# Fitting a helical minibinder to an Asgard DUF123 protein

A surface crowded with charges is hard to grip, because water already satisfies its polar groups and a binder must replace what it displaces. The site here, on a DUF123 domain-containing protein from the Asgard group, mixes arginines and carboxylates with loops carrying histidines and a tryptophan. Nothing was measured at the bench: all structures and outcomes are computed predictions.

Target sequence, possibly a single domain of the protein: MKGVYALVIQIEQNLTSTIGALGEIGFRKGIWIYVGSAMGAGSTNLENRISRHFGDEKTVHWHIDYLLKTNAIPLRVVWAESDQTAECDLAEEMKKSPLFVAGPRGFGASDCSRGCGTHLFRFAGSDNLERSIQEILSNLGLTPVMTEKDNTVVRNLPN

Starting binder, two helices and a short tail: SREREERLAMEEELEAMQMELDAMAAEMRANGASPELARRYARLERRFKRLAREYDRRFGGGR

Folding the sequences together gives this model.
């Protein structure tokens, strides 16, 4: 399927890593959210892209690949089917929300024509992270689904 | 635009190669690396690295 997703990532202690062409980037301890999309029909569909983020044997190229090769732990994903790209819409709504702090400039944002600045965010709230993401997606007219790490090995996600 | 369409197509090709490389690496870890599988992996990895460098040159390392 095609769609958009928010990958929830735990960083258990402050870390610094090289993130491709962005150079050396520091990440605070906390919960981080990576916004992505998959608009491919074949092996690059939404299900496979999400599943790849949780895999252990990953070839590194994209900014998110560099982060996930660290001790950062992907926990779960909130996603929605969409026939049109909504990655920038989701990132803009997260940027507007007081619950999220914008991450490193340029992270995952090359595909954004709206100048979003970043597609990686840190959660600054105290609770209800996943519900907050689901509400944003619902307000964009999408139907959000949450999938835990242990259930991400899916080639065809149910409707 | 034409440039956006070309970028998205190249990104999709790179990701498809990543998935194939990751699957081969997992197979070799689980079942051992036959010479044939190792050669197929090396050929695809070289193609991937070449395309990845071209993508980075054209689109600045993107995402």
């Amino acid at each position: 399927m095609k769609g958009v997703y928010a990958l929830v990532i735990q960083i258990e202690q402050n870390l610094t890593s090289t993130i491709g062409a962005l150079g050396e980037i520091g990440f605070r301890k906390g919960i981080w959210i990576y916004v992505g999309s998959a608009m491919g029909a074949g092996s690059t569909n939404l299900e496979n892209r999400i599943s790849r983020h949780f895999g252990d044997e990953k070839t590194v190229h994209w900014h998110i690949d560099y982060l996930l090769k660290t001790n950062a732990i992907p926990l779960r994903v909130v996603w929605a089917e969409s026939d049109q790209t909504a990655e920038c819409d989701l990132a803009e709504e997260m940027k507007k929300s007081p619950l999220f702090v914008a991450g490193p400039r340029g992270f995952g944002a090359s595909d954004c024509s709206r100048g979003c600045g970043t597609h990686l965010f840190r959660f600054a709230g105290s609770d209800n992270l996943e519900r907050s993401i689901q509400e944003i997606l619902s307000n964009l007219g999408l139907t959000p689904v949450m999938t835990e790490k242990d259930n991400t090995v899916v080639r065809n996600l149910p409707n | 635009s034409r440039e956006r369409e070309e970028r998205l197509a190249m990104e999709e090709e790179l990701e498809a190669m990543q998935m194939e490389l990751d699957a081969m690496a997992a197979e070799m870890r689980a079942n051992g690396a036959s010479p044939e599988l190792a050669r197929r992996y090396a050929r695809l990895e070289r193609r991937f690295k070449r395309l990845a460098r071209e993508y980075d040159r054209r689109f600045g390392g993107g995402r």

The binder's first helix runs past the target's Asp111, Thr44, Arg49, Arg52 and Glu57. Its second helix and tail lie near the target's His61 and Trp62. Each step makes one or more swaps in the best design so far and is compared with it. Swapped residues always belong to the binder.

## Around the target's Asp111 and Trp62

Step 1 combines Arg7Met, Glu11Asn and Gly61Lys. Arg7 forms a salt bridge with the target's Asp111, Glu11 rests against its Trp62, and Gly61, in the tail, grazes its His63. Predicted affinity decreases, so the starting design stays. Met7 and Asn11 keep their neighbours and Lys61 reaches the target's Ala21, but the salt bridge is gone. That loss may matter, though the three swaps cannot be separated.

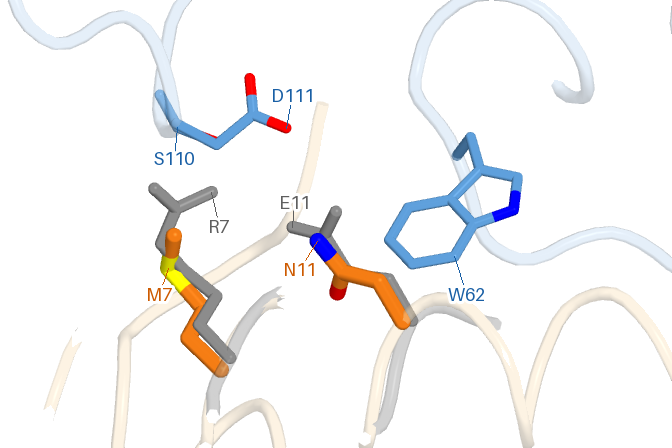
Arg7Met and Glu11Asn near the target's Trp62, Ser110 and Asp111, with old side chains gray, new ones orange and target residues blue. Each close-up shows one of several predicted models, with close polar atoms joined by dashes; the text goes by what most predictions agree on, which may be fewer bonds.

Step 2 tries Arg7Lys, Glu12Gln and Asp56His. Besides the Arg7 bridge, this involves Glu12's hydrogen bond to the target's Thr44 and, on the second helix, Asp56's faint contact with the target's His61. The variant is predicted to bind far more weakly and is dropped. It cannot be placed reliably, so there are no new contacts to read. Even modest-looking swaps can be costly together.

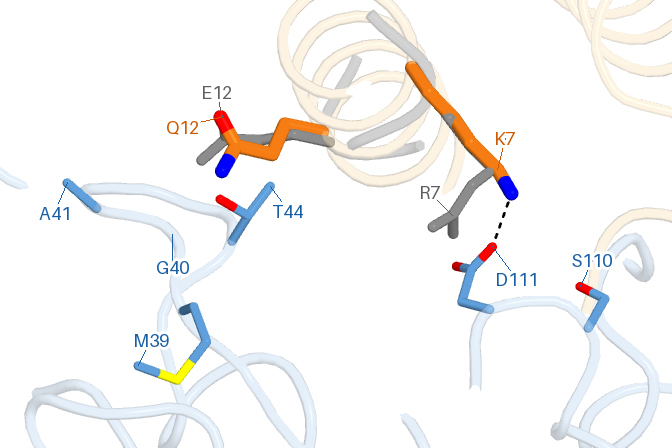
Glu12Gln and Arg7Lys beside the target's Met39, Thr44, Ser110 and Asp111.

In step 3, Leu14Met alters a first-helix residue that leans on the target's Trp62. Predicted affinity is essentially unchanged, and leucine stays. Methionine touches the target's His61 as well as Trp62, so a flexible hydrophobic chain of similar size seems to fit without adding anything.

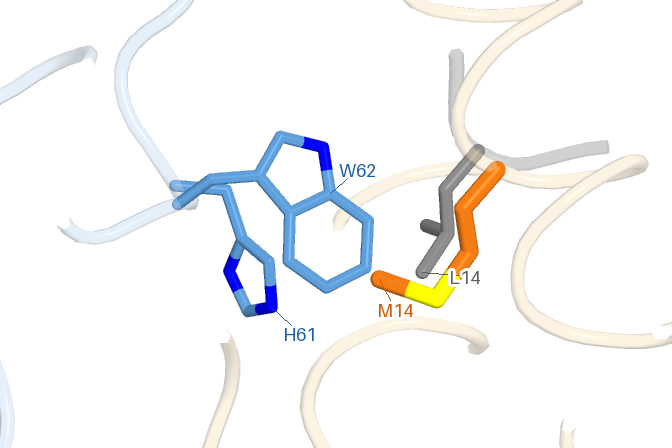
Leu14Met next to the target's His61 and Trp62.

## The middle of the first helix and its neighbours

Step 4 pairs Met19Ile with Gly62Ser. Met19 lies against the target's Ser43, Asn48 and Arg52, while Gly62, in the tail, hydrogen-bonds through its backbone to the target's Ser110. Predicted affinity increases, and both swaps are carried forward.

Ile19 now touches the target's Thr44, and the tail shifts: Ser62 hydrogen-bonds to the backbone of the target's His61 and, through its own backbone, to His63. The binder's Arg63 no longer sits near the like-charged target Arg49, and the binder's Leu14, Asp22 and Ala25 gain contacts while its Ala52 loses one. A better-seated tail is a plausible cause, but Ile19 may contribute too.

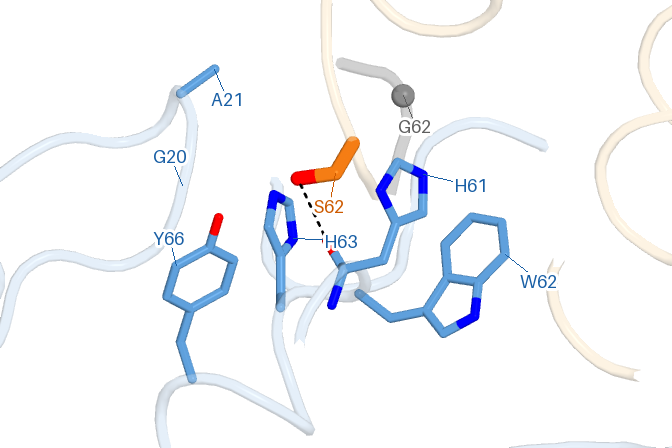
Gly62Ser near the target's His61, Trp62 and His63, with the old binder laid onto the new pose.

Step 5 is Gln18Tyr. Gln18 nestles against the target's Arg52 and Thr59, hydrogen-bonding to the Thr59 backbone and to Trp62 and Asp65. Predicted affinity falls sharply, leaving no trustworthy model of the complex, and glutamine is kept. Its slim amide can donate and accept hydrogen bonds at once, and a bulky ring probably cannot serve the same partners in that space.

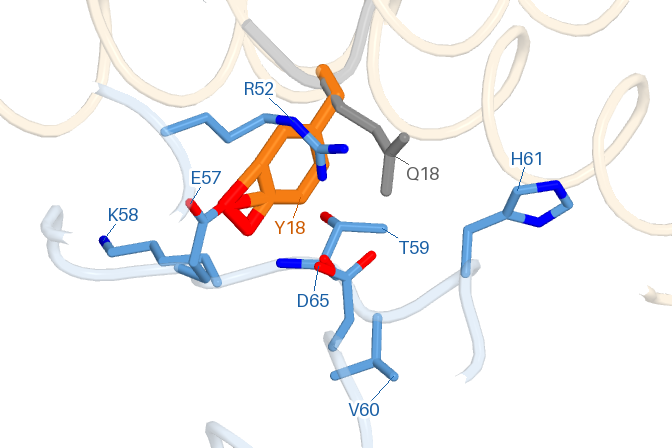
Gln18Tyr among the target's Arg52, Thr59, His61 and Asp65.

Step 6 brings together Leu14Ile, Glu15Ala and Asp56Met. Leu14 now contacts the target's His61 and Trp62, Glu15 touches its Thr44 and forms a salt bridge with its Arg49, and Asp56 only brushes its His61. A large decrease in predicted affinity follows, with no dependable placement, and none is kept. Removing the Glu15 charge is a natural suspect, though the other swaps could share the blame.

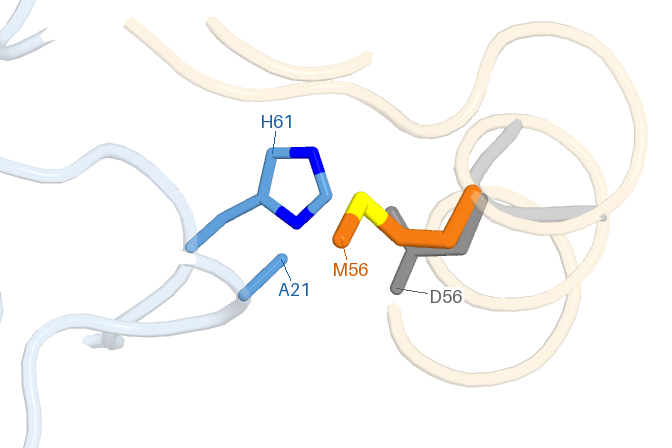
Asp56Met near the target's Ala21 and His61, with the variant laid onto the earlier design's pose.

Step 7, Leu21Gln, changes a residue that hardly reaches the target's Thr59. The variant is predicted to bind more weakly, so leucine remains. Gln21 is just as peripheral, and the binder's Leu14 loses touch with the target's His61. These contacts explain little; perhaps leucine helps hold the binder's own helices together.

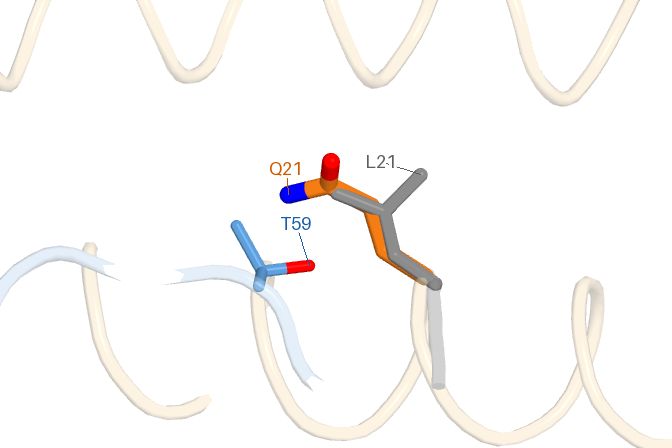
Leu21Gln beside the target's Thr59.

Step 8 lengthens an acidic side chain with Asp22Glu. Asp22 forms a salt bridge with the target's Arg52, touches its Glu57 and Lys58, and hydrogen-bonds to both side chain and backbone of its Thr59. Predicted affinity rises, making this the best design so far. Glu22 keeps the bridge and the backbone bond, and trades the side-chain bond for packing against Thr59. The binder's Ile19 also meets Arg52. The extra methylene probably lets the carboxylate reach its partners while covering more surface.

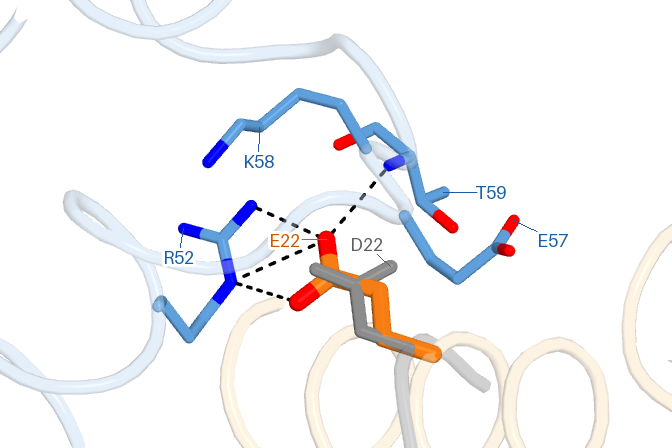
Asp22Glu among the target's Arg52, Glu57, Lys58 and Thr59.

## The ends of the first helix and the tail

Step 9 combines Leu8Phe, Arg29Lys and Arg63Lys. Leu8 skims the target's Asp111, Arg29 forms salt bridges with the target's Asp56 and Glu57, and the terminal Arg63 makes a backbone hydrogen bond with the target's His63. This design is predicted to bind more tightly, and all three swaps are carried forward.

Phe8 finds the target's Met39, and Lys29 keeps the Glu57 bridge. Lys63 retains the backbone bond, lies along the target's Trp62 and Gly108, and forms a salt bridge with its Asp111. The binder's Arg7 gives up its own bridge to Asp111 and hydrogen-bonds to the target's Ser110, while the binder's Glu12 gains a bridge to the target's Arg49. Both the new hydrophobic contact and the rearranged charge pairs could help.

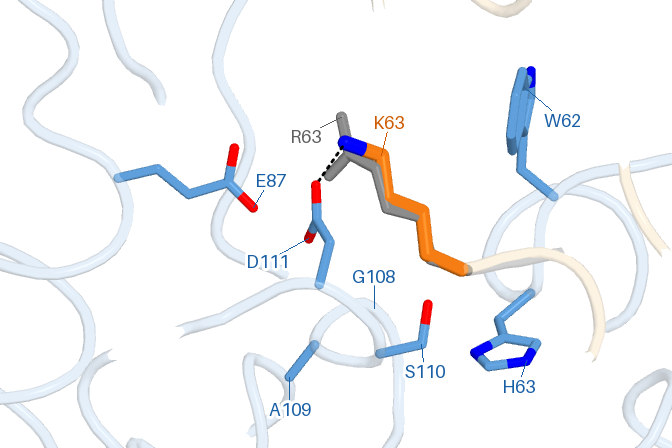
Arg63Lys near the target's Trp62, His63, Gly108 and Asp111.

Step 10 is Lys63Leu, replacing the residue that ties the tail to the target's Trp62, His63, Gly108 and Asp111. Predicted affinity drops steeply, and lysine stays. Leu63 makes only glancing contact with the target's His61 and His63, and the binder's Ser62 no longer rests against His61. Without a long, positively charged side chain, the tail appears to lose its anchor.

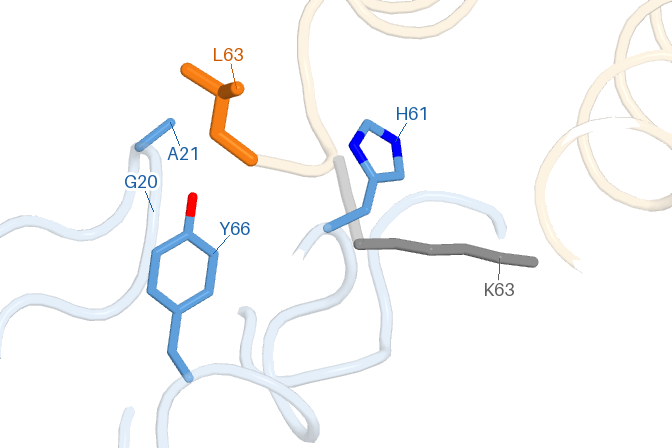
Lys63Leu near the target's Ala21, His61 and Tyr66, with the old binder laid onto the new pose.

## Along the target's Arg52, Glu57 and Thr59

Step 11 joins Gln18Tyr to Ile19Ala. Gln18 holds its hydrogen bonds to the target's Thr59, Trp62 and Asp65, and Ile19 lies against the target's Arg52. Predicted binding is much weaker, the placement is unreliable, and the pair is discarded. Tyr18 alone behaved the same way, so a smaller neighbour does not rescue it, and the effect of Ala19 remains unknown.

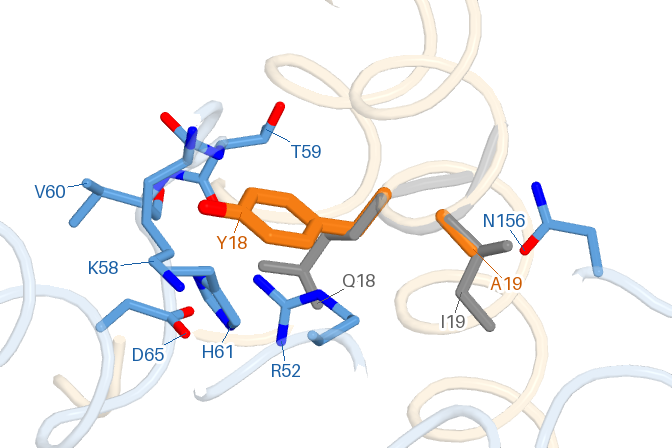
Gln18Tyr and Ile19Ala near the target's Arg52, Thr59 and Asp65, with the variant laid onto the earlier design's pose.

Step 12 tries Glu22Lys with Asp56Tyr. Glu22 pairs with the target's Arg52 and bonds to its Thr59 backbone, whereas the binder's Asp56 sits at the fringe near the target's His61. Predicted affinity decreases greatly, no credible complex emerges, and neither swap is kept. Lys22 would put a positive charge beside the target's Arg52 and Lys58, a likely penalty, although Tyr56 is not tested alone.

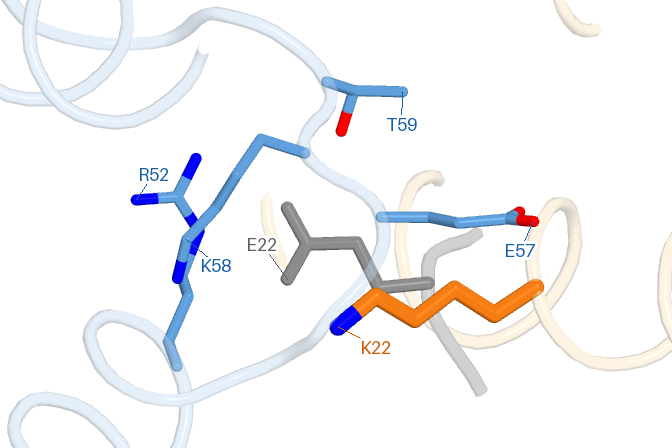
Glu22Lys facing the target's Arg52, Glu57, Lys58 and Thr59.

In step 13, Ala26Arg enlarges a residue just within reach of the target's Glu57. Predicted affinity holds about level, so alanine stays. Arg26 lies against Glu57 without forming a salt bridge. The binder's Lys29 already pairs with that carboxylate, which may leave little to gain.

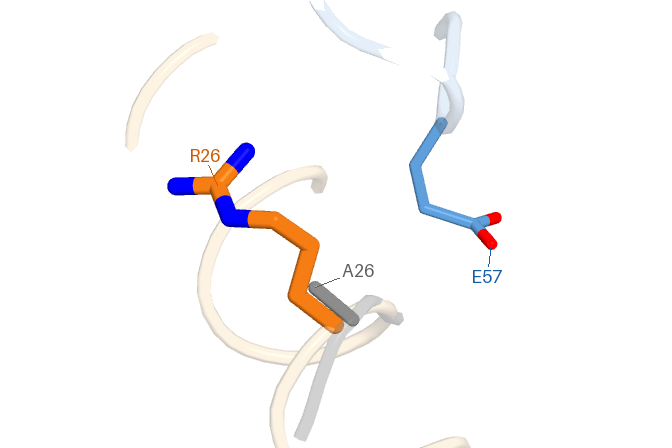
Ala26Arg beside the target's Glu57.

Step 14 restores two starting residues with Glu22Asp and Ser62Gly. Glu22 spans the target's Arg52 and Thr59, and Ser62 touches its His61 and Trp62 and bonds to the His61 backbone. The variant is predicted to bind more weakly and is set aside. Asp22 keeps the salt bridge but exchanges packing against Thr59 for a hydrogen bond, and the binder's Ile19 moves from the target's Arg52 to Thr44. Gly62 keeps only the backbone bond to the target's His63. This agrees with step 8 but does not isolate the serine's contribution.

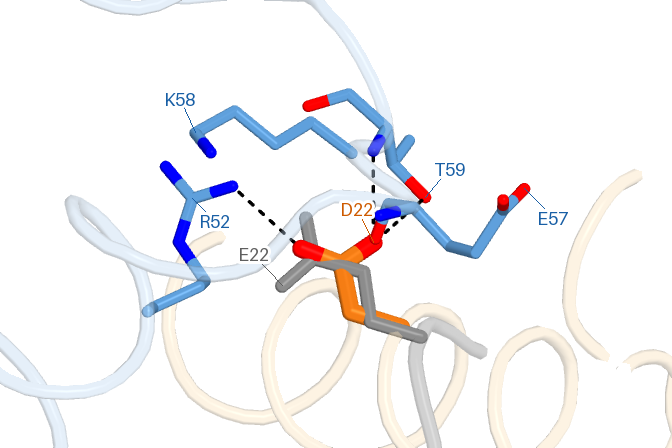
Glu22Asp among the target's Arg52, Glu57, Lys58 and Thr59.

## The target's Trp62 and its surroundings

Step 15 combines Arg7Asn, Ile19Tyr and Tyr55Gln. Arg7 contacts the target's Ser110 and Asp111, Ile19 its Arg52, and Tyr55, from the second helix, its Trp62. Predicted affinity suffers a large decrease, and the swaps are dropped. Asn7 scarcely reaches Asp111, Tyr19 touches the target's Asn48 and Arg52, and Gln55 hydrogen-bonds to its His61. These new contacts apparently cannot offset losses such as the aromatic cover on Trp62 and the bond to Ser110.

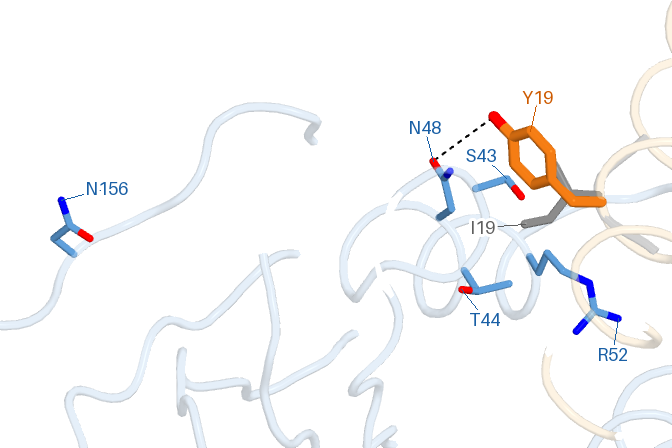
Ile19Tyr near the target's Ser43, Thr44, Asn48 and Arg52.

Step 16 pairs Glu12Ala with Lys63Glu. Glu12 engages the target's Thr44 and Arg49, and Lys63 runs past its Trp62 to pair with its Asp111. The variant is predicted to bind far more weakly, cannot be positioned with confidence, and is not kept. Two salt bridges are removed and a negative charge may now face Asp111, so either swap could be responsible.

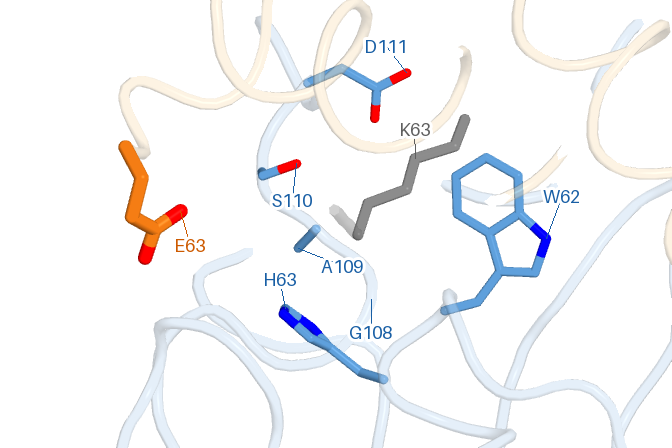
Lys63Glu near the target's Trp62, His63 and Asp111, with the variant laid onto the earlier design's pose.

Step 17, Leu14Phe, puts a ring where leucine meets the target's Trp62. Predicted affinity falls a long way, and leucine stays. Phe14 touches the target's His61 and Trp62, but the binder's Tyr55 loses Trp62 and its Glu12 loses the bridge to the target's Arg49. Since methionine was tolerated here, the rigid ring probably crowds the space and displaces other contacts.

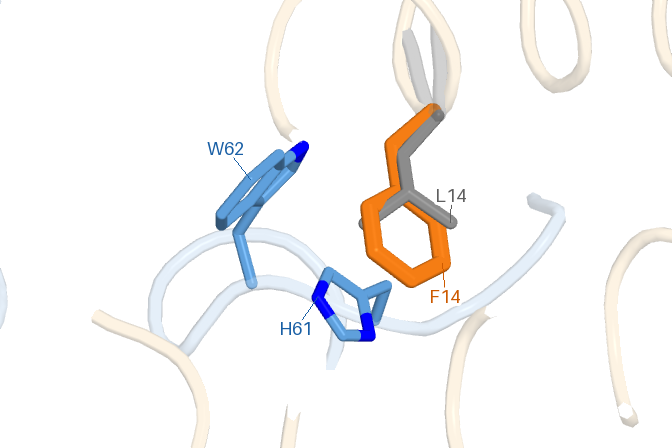
Leu14Phe against the target's His61 and Trp62.

Step 18 combines Glu11Ala, Ala26Gly and Asp56Ile. Glu11 rests on the target's Trp62 near the like-charged Asp111, while Ala26 and Asp56 lightly touch the target's Glu57 and His61, respectively. Predicted affinity is much lower, with no reliable arrangement of the complex, and none is kept. Any relief of charge repulsion may be outweighed by lost contact with Trp62, or by glycine and isoleucine unsettling the helices.

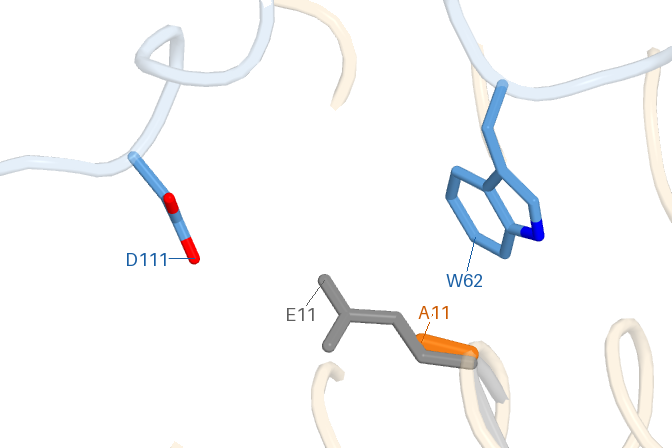
Glu11Ala near the target's Trp62 and Asp111, with the variant laid onto the earlier design's pose.

## The whole interface

The best design overall comes from step 9 and carries Leu8Phe, Met19Ile, Asp22Glu, Arg29Lys, Gly62Ser and Arg63Lys. It is predicted to bind far more tightly than the starting design, and its interface is modelled with confidence.

Final binder: SREREERFAMEEELEAMQIELEAMAAEMKANGASPELARRYARLERRFKRLAREYDRRFGGSK

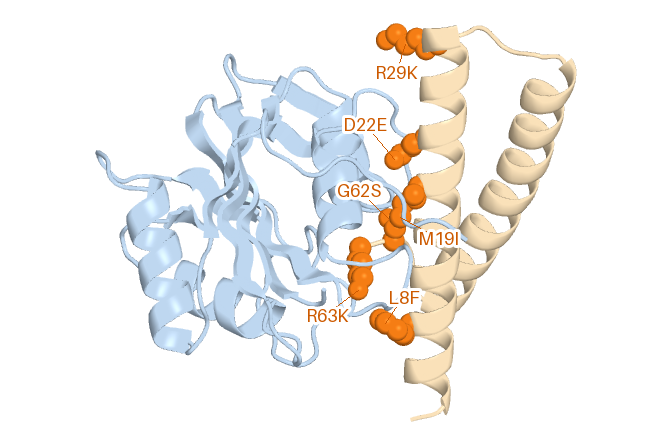
The final complex, with the target pale blue, the binder pale orange and the side chains that differ from the start shown as orange spheres.

The predictions favor a binder that matches this target's charges and hydrogen bonds with side chains of suitable reach. Single swaps give the clearest evidence: Gln18 for the target's Thr59, Trp62 and Asp65, glutamate over aspartate at position 22 for its Arg52, and Lys63 for its Asp111. Position 14 suits leucine or methionine against the target's Trp62, and position 21 prefers leucine to glutamine despite little direct contact.

Other features are supported only by contacts or combined swaps. These are Glu12 and Glu15 facing the target's Arg49, Lys29 at its Glu57, Ile19 at its Arg52, Phe8 at its Met39, Tyr55 at its Trp62 and Ser62 at its His61 backbone.

The predictions argue against aromatic rings at binder positions 14 and 18 and a hydrophobic replacement for Lys63, and, less directly, against removing or reversing paired charges. Every variant changing the binder's Asp56 also fares badly, but always alongside other swaps, so its role is unresolved. Extra contact alone, as with Met14 or Arg26, brings no predicted gain in affinity.